Engineer: The target is a DNA polymerase ligase N-terminal domain-containing protein from Actinoplanes: MEPAFVLHDHRKPRPHFDLRLEEDGVLRSWAVPRGLPTDPARNRLAVAVPDHDLDHLTYTDADKSIADIGWWQEEDRNDKRIVFTLHGRDGSHRYALIHTDGVNWLLHRTKEQPR

The starting binder is an antibody Fv: VH: QVQLVQSGAEVKKPGSSVKVSCKASGYKISKYSVHWVRQAPGQGLEWIGYINLKKKKIEYNQKFKDKATITADESTNTAYMELSSLRSEDTAVYYCARLRLFKDYWGQGTLVTVSS VL: DIQMTQSPSTLSASVGDRVTITCSASSSVDLLHWYQQKPGKAPKLLIYTGTMLASGVPARFSGSGSGTEFTLTISSLQPDDFATYYCHQYKGSQNTFGQGTKVEVK

In silico complex, binder last:
């Protein structure tokens, strides 16, 4: 079964992105104020937020739009990190979410990328 | 495994009504919207509407707003669509579907025939 | 309410042909999907969100476009591909199918 992801472009309370990964019957979610990283040398903040129900995957309104959507694949996982590939509208890109403290995570674009 | 099983074919007279059932198994219908789609013989697909139980939201295509009534019963995991004031042009196969981003699930279809 | 217009309505083609089907929306859509339907069967998802190939769908199918103009391409038509194709849009709470494109044997 291929789990879904969505990257929401959200304007409230301030402009940011929300990365949502389907897992265990919910959308596990992080606010990513600056969006997905494009440079392996520059990590971005990801803030864990409450899970969303599955129907939220395609939700849009005046303040929330879909920046990317598709399915994701877990590559590796331990207590502190999830390495995964997003298969989205513009191709496949690999990232790591790395837990640092409390609700704070780092979002990292890996050097090695799928073709 | 996800399955949508619909009630059997119906033959109805003009002016009557029909209620088509769609029983889900393998998931709870409160987790995803249940859509209804019809297809008249030799014609294309027409979206009728959907119900989202968790959000308590029902949406209709304006064309079917006064024709169709969509409901669901969470305790039996079953969605329903009732068609009122049947006319011959309501003759069609009616599908229920769980339409998510991918891995759609469709019922087998229910033929409703309206004839005198 | 968004109108979806497919072109052509019917297309005659031979095995091996490159087939292109278009779908035009009256205004910008959030999600566009392509379905294949064979007689007596429920529709089958081919392409979701304009470009993403659904699981188990052969690589000869591809989707392109955004906003209001979308294209389904079959790079080399196979015998199994003679069917009717529908685009489907989702925006807000409304859904619309195109009228369909029947691909039949030349």
């Amino acid at each position: 079964m291929e789990p879904a992801f969505v990257l929401h472009d959200h304007r409230k309370p301030r402009p940011h992105f929300d990365l949502r990964l389907e897992e265990d019957g919910v959308l596990r979610s992080w606010a990513v104020p600056r969006g997905l990283p494009t440079d392996p040398a520059r990590n971005r903040l990801a803030v864990a937020v409450p899970d969303h129900d599955l129907d939220h995957l395609t939700y849009t309104d005046a303040d929330k739009s879909i920046a990317d959507i598709g399915w994701w694949q877990e590559e590796d996982r331990n207590d502190k990190r999830i390495v995964f590939t997003l298969h989205g509208r513009d191709g496949s890109h690999r990232y790591a979410l790395i837990h640092t403290d409390g609700v704070n995570w780092l979002l990292h674009r890996t050097k090695e990328q799928p073709r | 495994q996800v399955q949508l099983v619909q009630s059997g074919a119906e033959v109805k007279k003009p002016g009557s009504s029909v209620k088509v059932s769609c029983k889900a198994s393998g998931y709870k219908i409160s987790k995803y919207s249940v859509h209804w789609v019809r297809q008249a013989p030799g014609q294309g697909l027409e979206w009728i509407g959907y119900i989202n139980l968790k959000k308590k939201k029902i949406e209709y295509n304006q064309k079917f707003k006064d024709k169709a009534t969509i409901t669901a019963d969470e305790s039996t995991n079953t969605a329903y669509m009732e068609l009122s004031s049947l006319r011959s042009e309501d003759t069609a196969v009616y599908y229920c579907a769980r339409l998510r981003l991918f891995k759609d699930y469709w019922g087998q279809g229910t033929l409703v025939t309206v004839s005198s | 309410d968004i109108q979806m217009t497919q072109s052509p309505s019917t297309l005659s083609a031979s095995v091996g042909d490159r087939v292109t089907i278009t779908c035009s929306a009256s205004s910008s859509v959030d999600l566009l999907h392509w379905y294949q339907q064979k007689p007596g069967k429920a529709p089958k998802l081919l392409i979701y969100t304009g470009t993403m190939l659904a699981s188990g769908v052969p690589a000869r199918f591809s989707g392109s476009g955004s906003g209001t103009e979308f294209t389904l391409t079959i790079s080399s038509l196979q015998p199994d591909d003679f069917a009717t194709y529908y685009c489907h849009q989702y925006k807000g709470s409304q859904n619309t199918f195109g009228q369909g494109t029947k691909v039949e044997v030349k």

Where do they meet?

Analyst: The antibody covers the target's L54 to T58 helix, strand residues including A4, E22, I69 and W71, and loop residues such as T60 and R89. Numbering is sequential along each chain, and binder residues are marked heavy or light. None of these binders has been made or assayed, so every structure and binding effect is a prediction. Each candidate builds on the template, the best design so far.

Engineer: What happens to binding with heavy R100H?

Analyst: It likely goes up, and this candidate becomes the template. The CDR-H3 arginine forms a salt bridge with target E22, whereas histidine rests against L54 and L57 on the target helix. Heavy K103 takes over the bridge, so the gain plausibly comes from covering hydrophobic surface while keeping the charge paired.

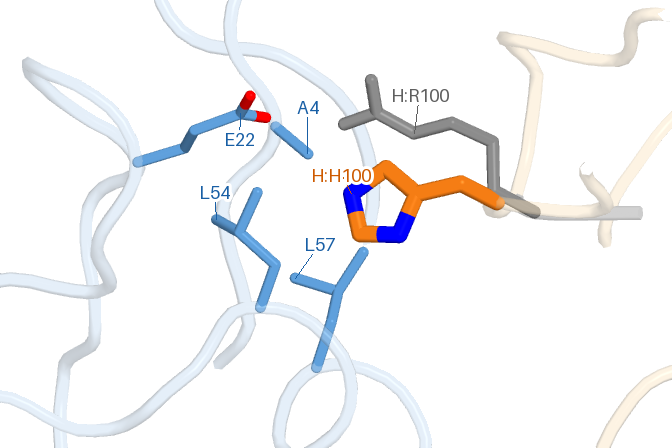
Heavy R100H, with the old side chain gray, the new one orange, and target E22, L54 and L57 blue. Here and below, any dashes link polar atoms that lie close in one sampled model; the discussion ignores those that don't recur across predictions.

Engineer: Is heavy L101I/light K91S a downgrade from the template?

Analyst: Yes, a large predicted downgrade. Heavy L101 in CDR-H3 nestles against target L57, I69 and G70, while light K91 in CDR-L3 has no consistent partner. The candidate has no reliable bound structure. Isoleucine branches closer to the backbone and may fit poorly, but either swap could be responsible.

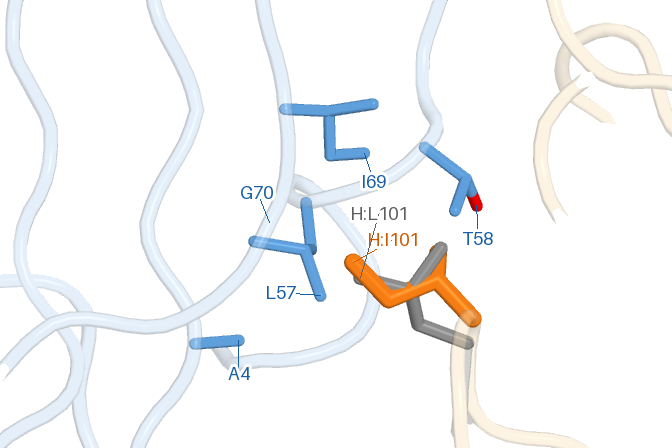
Heavy L101I beside target L57, T58, I69 and G70.

Engineer: Is heavy L101I/light M52L a stronger binder than the template?

Analyst: No, it is predicted to be far weaker. Light M52 in CDR-L2 lies against target G88 in the template, but this candidate's placement is too uncertain to read contacts from. Suspicion falls on the recurring heavy L101I, though it again comes with another swap.

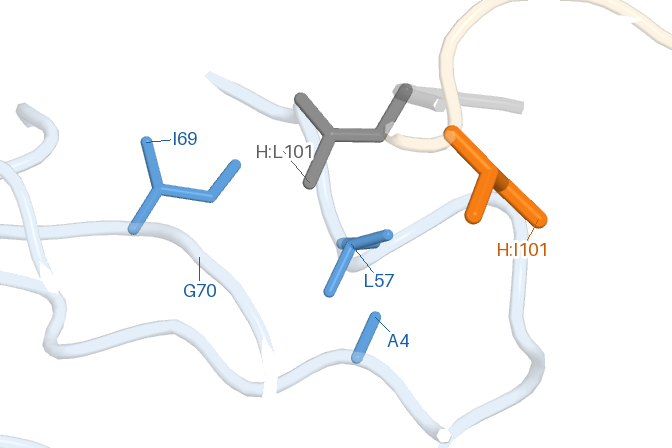
Heavy L101I among target A4, L57, I69 and G70.

Engineer: True or false: heavy Y105F changes binding very little.

Analyst: True, as modelled, and the template stays. Either ring at this CDR-H3 position leans on target M1, which suggests the tyrosine hydroxyl adds little.

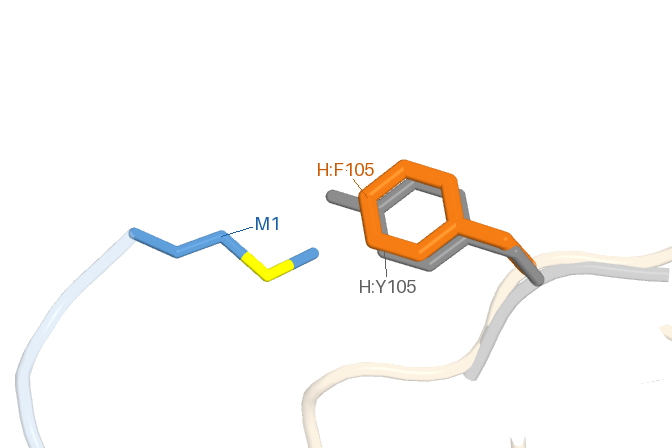
Heavy Y105F next to target M1.

Engineer: Should heavy N52S bind worse than the template?

Analyst: No, it is expected to bind about the same, so the template is unchanged. This CDR-H2 asparagine hydrogen-bonds to target D55 and also presses against it. The smaller serine keeps the bond while heavy K55 picks up the packing, apparently an even trade.

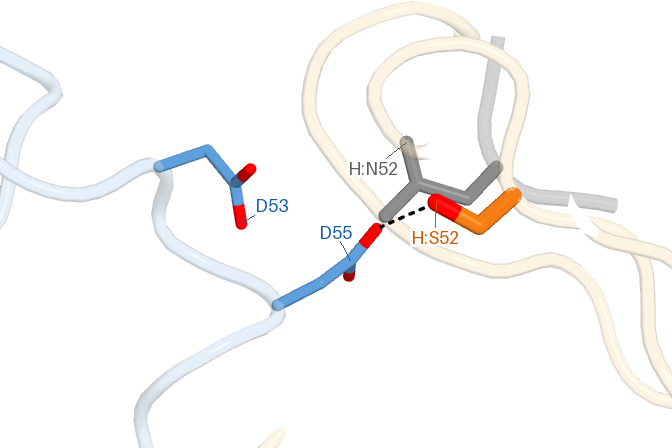
Heavy N52S near target D53 and D55.

Engineer: What does light Y48H do to binding?

Analyst: It likely goes down sharply. This framework tyrosine only grazes target G70 and W71, yet histidine leaves no dependable binding arrangement. Such light contact doesn't explain the loss, though the larger ring might support neighbouring binding loops.

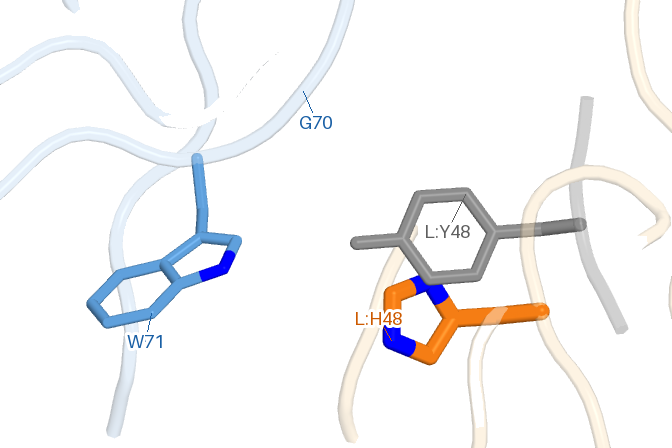
Light Y48H beside target G70 and W71.

Engineer: Should heavy Y32R count as a downgrade?

Analyst: Yes, a predicted downgrade. In CDR-H1, arginine keeps tyrosine's contact with target L54 and adds a salt bridge to target D55. However, heavy H100 leaves target L57, heavy K103 loses its bridge to target E22, and light T49 loses its hydrogen bond to target R89. Those losses seem to outweigh the new charge pair.

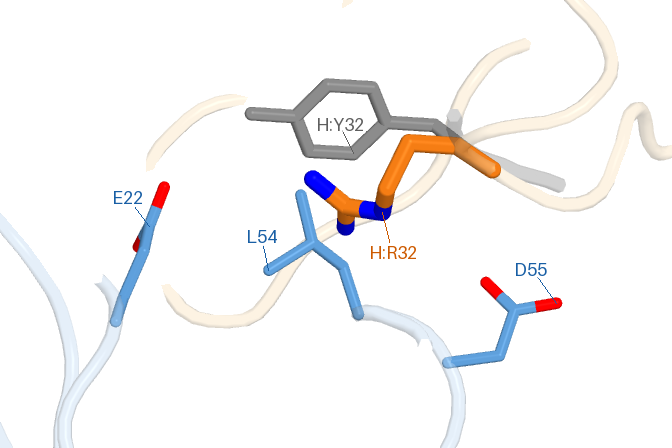
Heavy Y32R with target E22, L54 and D55.

Engineer: Does heavy K31M/L101G bind more strongly than the template?

Analyst: No, it is computed to be much weaker, with no trustworthy placement on the target. In the template, heavy K31 in CDR-H1 merely brushes target G25 and L54. Glycine at heavy 101 removes the side chain lying between target L57 and I69 and may loosen the loop. That makes it the likelier cause, although the swaps aren't separated.

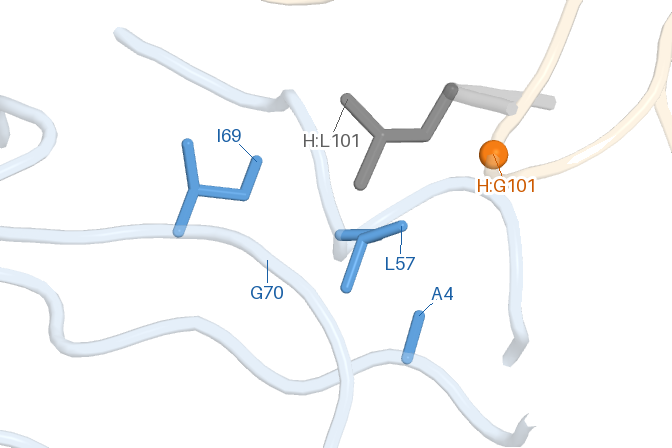
Heavy L101G, laid onto the earlier design's pose, with target A4, L57, I69 and G70.

Engineer: True or false: light T49E makes little difference to binding.

Analyst: False; predicted binding deteriorates badly. This CDR-L2 threonine touches target I69 and hydrogen-bonds to target R89. Glutamate might seem a natural partner for arginine, but no convincing complex emerges. Its length, or its charge beside a hydrophobic residue, could be the problem.

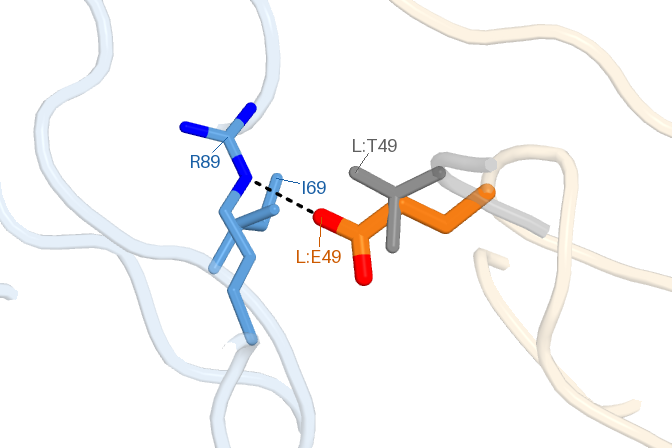
Light T49E near target I69 and R89.

Engineer: Should we expect light T49Q to bind worse than the template?

Analyst: Yes, far worse in the prediction, again without a settled bound structure. Glutamine is about as long as glutamate but neutral, so charge alone cannot explain both results. The space by target I69 and R89 probably suits compact threonine, with its methyl for packing and hydroxyl for bonding.

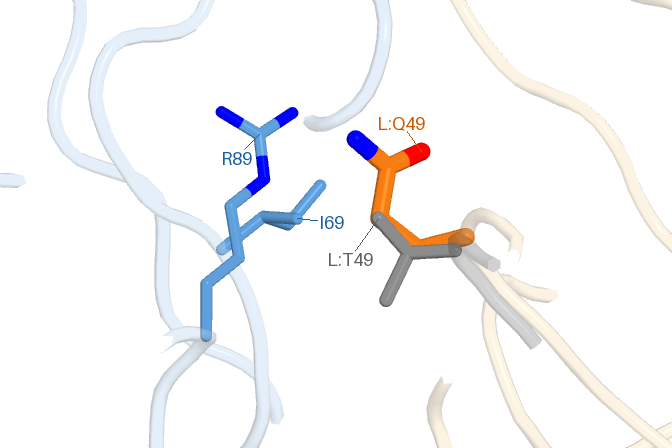
Light T49Q near target I69 and R89.

Engineer: What happens to binding with heavy N52S/light G92Q?

Analyst: It likely goes up, and both swaps enter the template. In CDR-L3, glutamine keeps glycine's backbone hydrogen bond to target T60, lies along target T60 and D61, and bonds to the latter's backbone. Heavy S52 still bonds to target D55, while heavy K55 gains packing with target D55 and H56. Since heavy N52S alone changes little, the glutamine's reach along the target loop probably supplies the gain, though the swaps may cooperate.

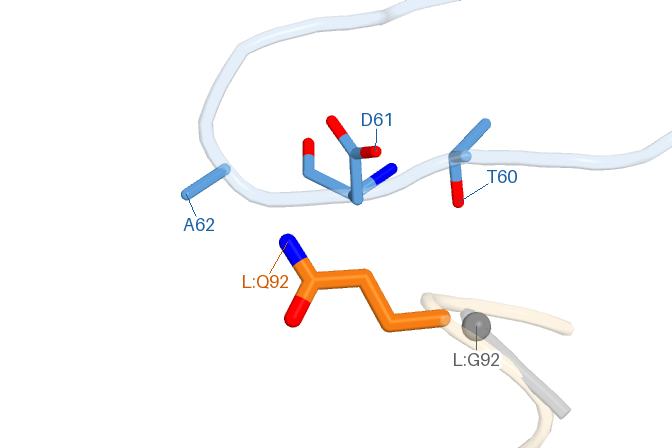
Light G92Q beside target T60, D61 and A62.

Engineer: Is heavy L101I/light Y90N a step down from this template?

Analyst: Yes, a large predicted step down. Isoleucine retains target L57 and I69 but misses target G70. Light Y90 in CDR-L3 covers target T58 and hydrogen-bonds to its backbone, whereas the shorter asparagine hardly reaches it. Heavy S33 and S52 also lose bonds to target D55. New bonds from heavy Y32 and H100 to target E22 apparently cannot offset a looser hold on the helix, and neither swap can be blamed alone.

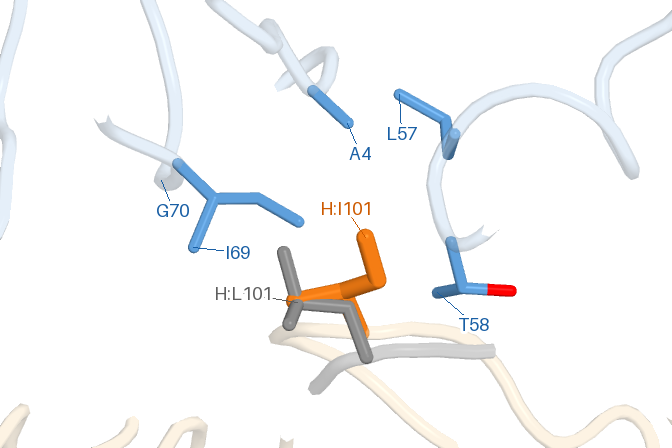
Heavy L101I with target L57, T58, I69 and G70.

Engineer: Is light D30Q/M52L a stronger binder than the template?

Analyst: No, it is modelled as weaker. In CDR-L1, glutamine gives up aspartate's hydrogen bond to target T60, though it still touches that residue, and it reaches target S65 and bonds to the backbone of target I66. Leucine preserves methionine's contact with target G88, while heavy K55 stops packing against target H56. The lost bond may matter, but this mixed exchange gives no clear cause.

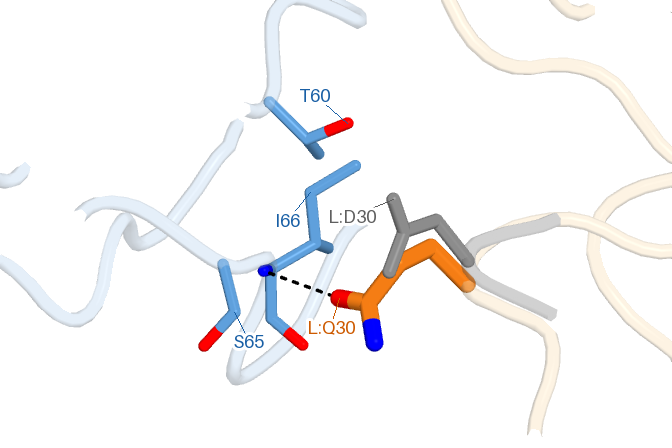
Light D30Q among target T60, S65 and I66.

Engineer: True or false: heavy S33H/F102Y leaves binding much as it is.

Analyst: False; computed binding deteriorates. Heavy S33 in CDR-H1 hydrogen-bonds to target D55 through both backbone and side chain, whereas the bulkier histidine only rests against it. Heavy F102 in CDR-H3 contacts target E2, A4 and W71. Tyrosine stays on target A4 and W71, touches target M1, and bonds to the backbone of target E2 and A4. Heavy K55 shifts its salt bridge from target D53 to D55. Losing serine's bonds is a plausible cost, but the swaps' effects are entangled.

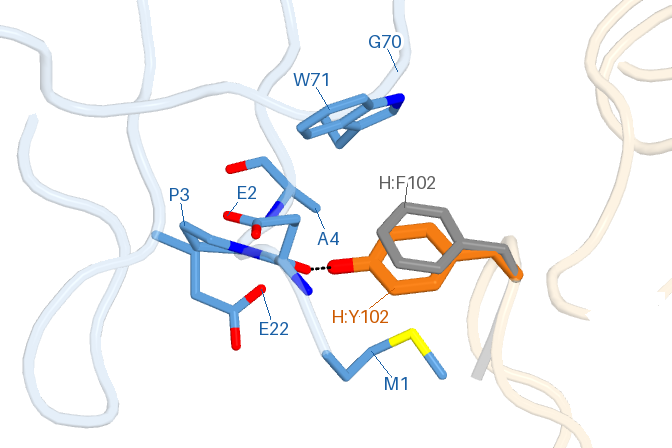
Heavy F102Y with target M1, E2, A4 and W71.

Engineer: Should heavy F102V/light Y48F bind worse than the template?

Analyst: Yes, it is expected to bind far worse. Valine still meets target A4 and W71 but loses target E2, while light F48 sits more closely against target G70 and W71 than tyrosine does. Heavy H100 leaves target L57 and heavy K55 leaves target H56, although new hydrogen bonds form to target E2 and E22. Valine may be too small to replace the ring, or the tyrosine hydroxyl may matter, since both replacements at light 48 lack it.

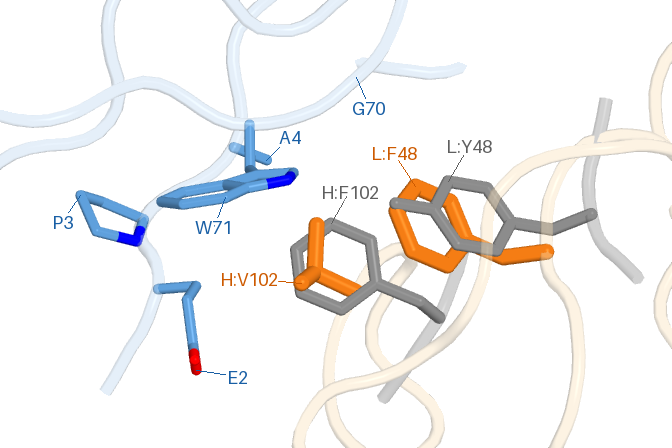
Heavy F102V/light Y48F near target E2, A4, G70 and W71.

Engineer: Which design comes out best overall?

Analyst: Heavy N52S/R100H with light G92Q, predicted to bind far better than the start and with a confidently modelled interface: VH: QVQLVQSGAEVKKPGSSVKVSCKASGYKISKYSVHWVRQAPGQGLEWIGYISLKKKKIEYNQKFKDKATITADESTNTAYMELSSLRSEDTAVYYCARLHLFKDYWGQGTLVTVSS VL: DIQMTQSPSTLSASVGDRVTITCSASSSVDLLHWYQQKPGKAPKLLIYTGTMLASGVPARFSGSGSGTEFTLTISSLQPDDFATYYCHQYKQSQNTFGQGTKVEVK

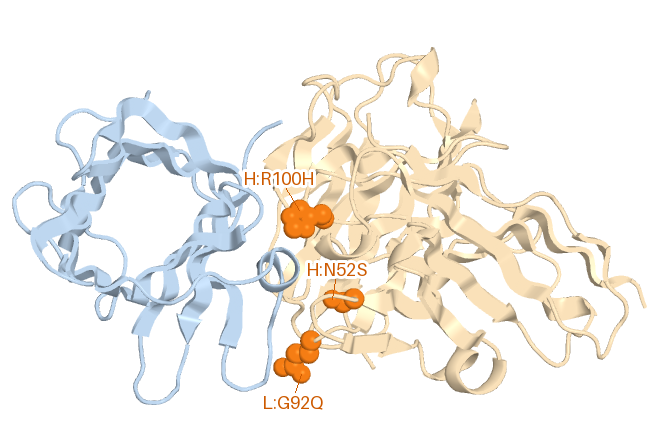
The whole final complex, target pale blue and binder pale orange, with heavy N52S/R100H and light G92Q as orange spheres.

Engineer: What does this target want from a binder?

Analyst: The predictions favor close packing from CDR-H3: heavy H100 against target L54 and L57, with heavy K103 pairing with target E22. They also appear to favor leucine at heavy 101 by target L57 and I69, and an aromatic ring at heavy 102 by target A4 and W71, though that evidence comes from paired swaps.

Around this centre, they favor small hydrogen-bonding side chains at heavy 33 and 52 for target D55, compact threonine at light 49, and glutamine at light 92 along target T60 and D61. The tyrosines at heavy 32 and light 48 are worth keeping, as probably are light Y90 and D30. They argue against long side chains at light 49, against assuming that a residue with little contact is free to change, and against adding a salt bridge at the expense of existing contacts.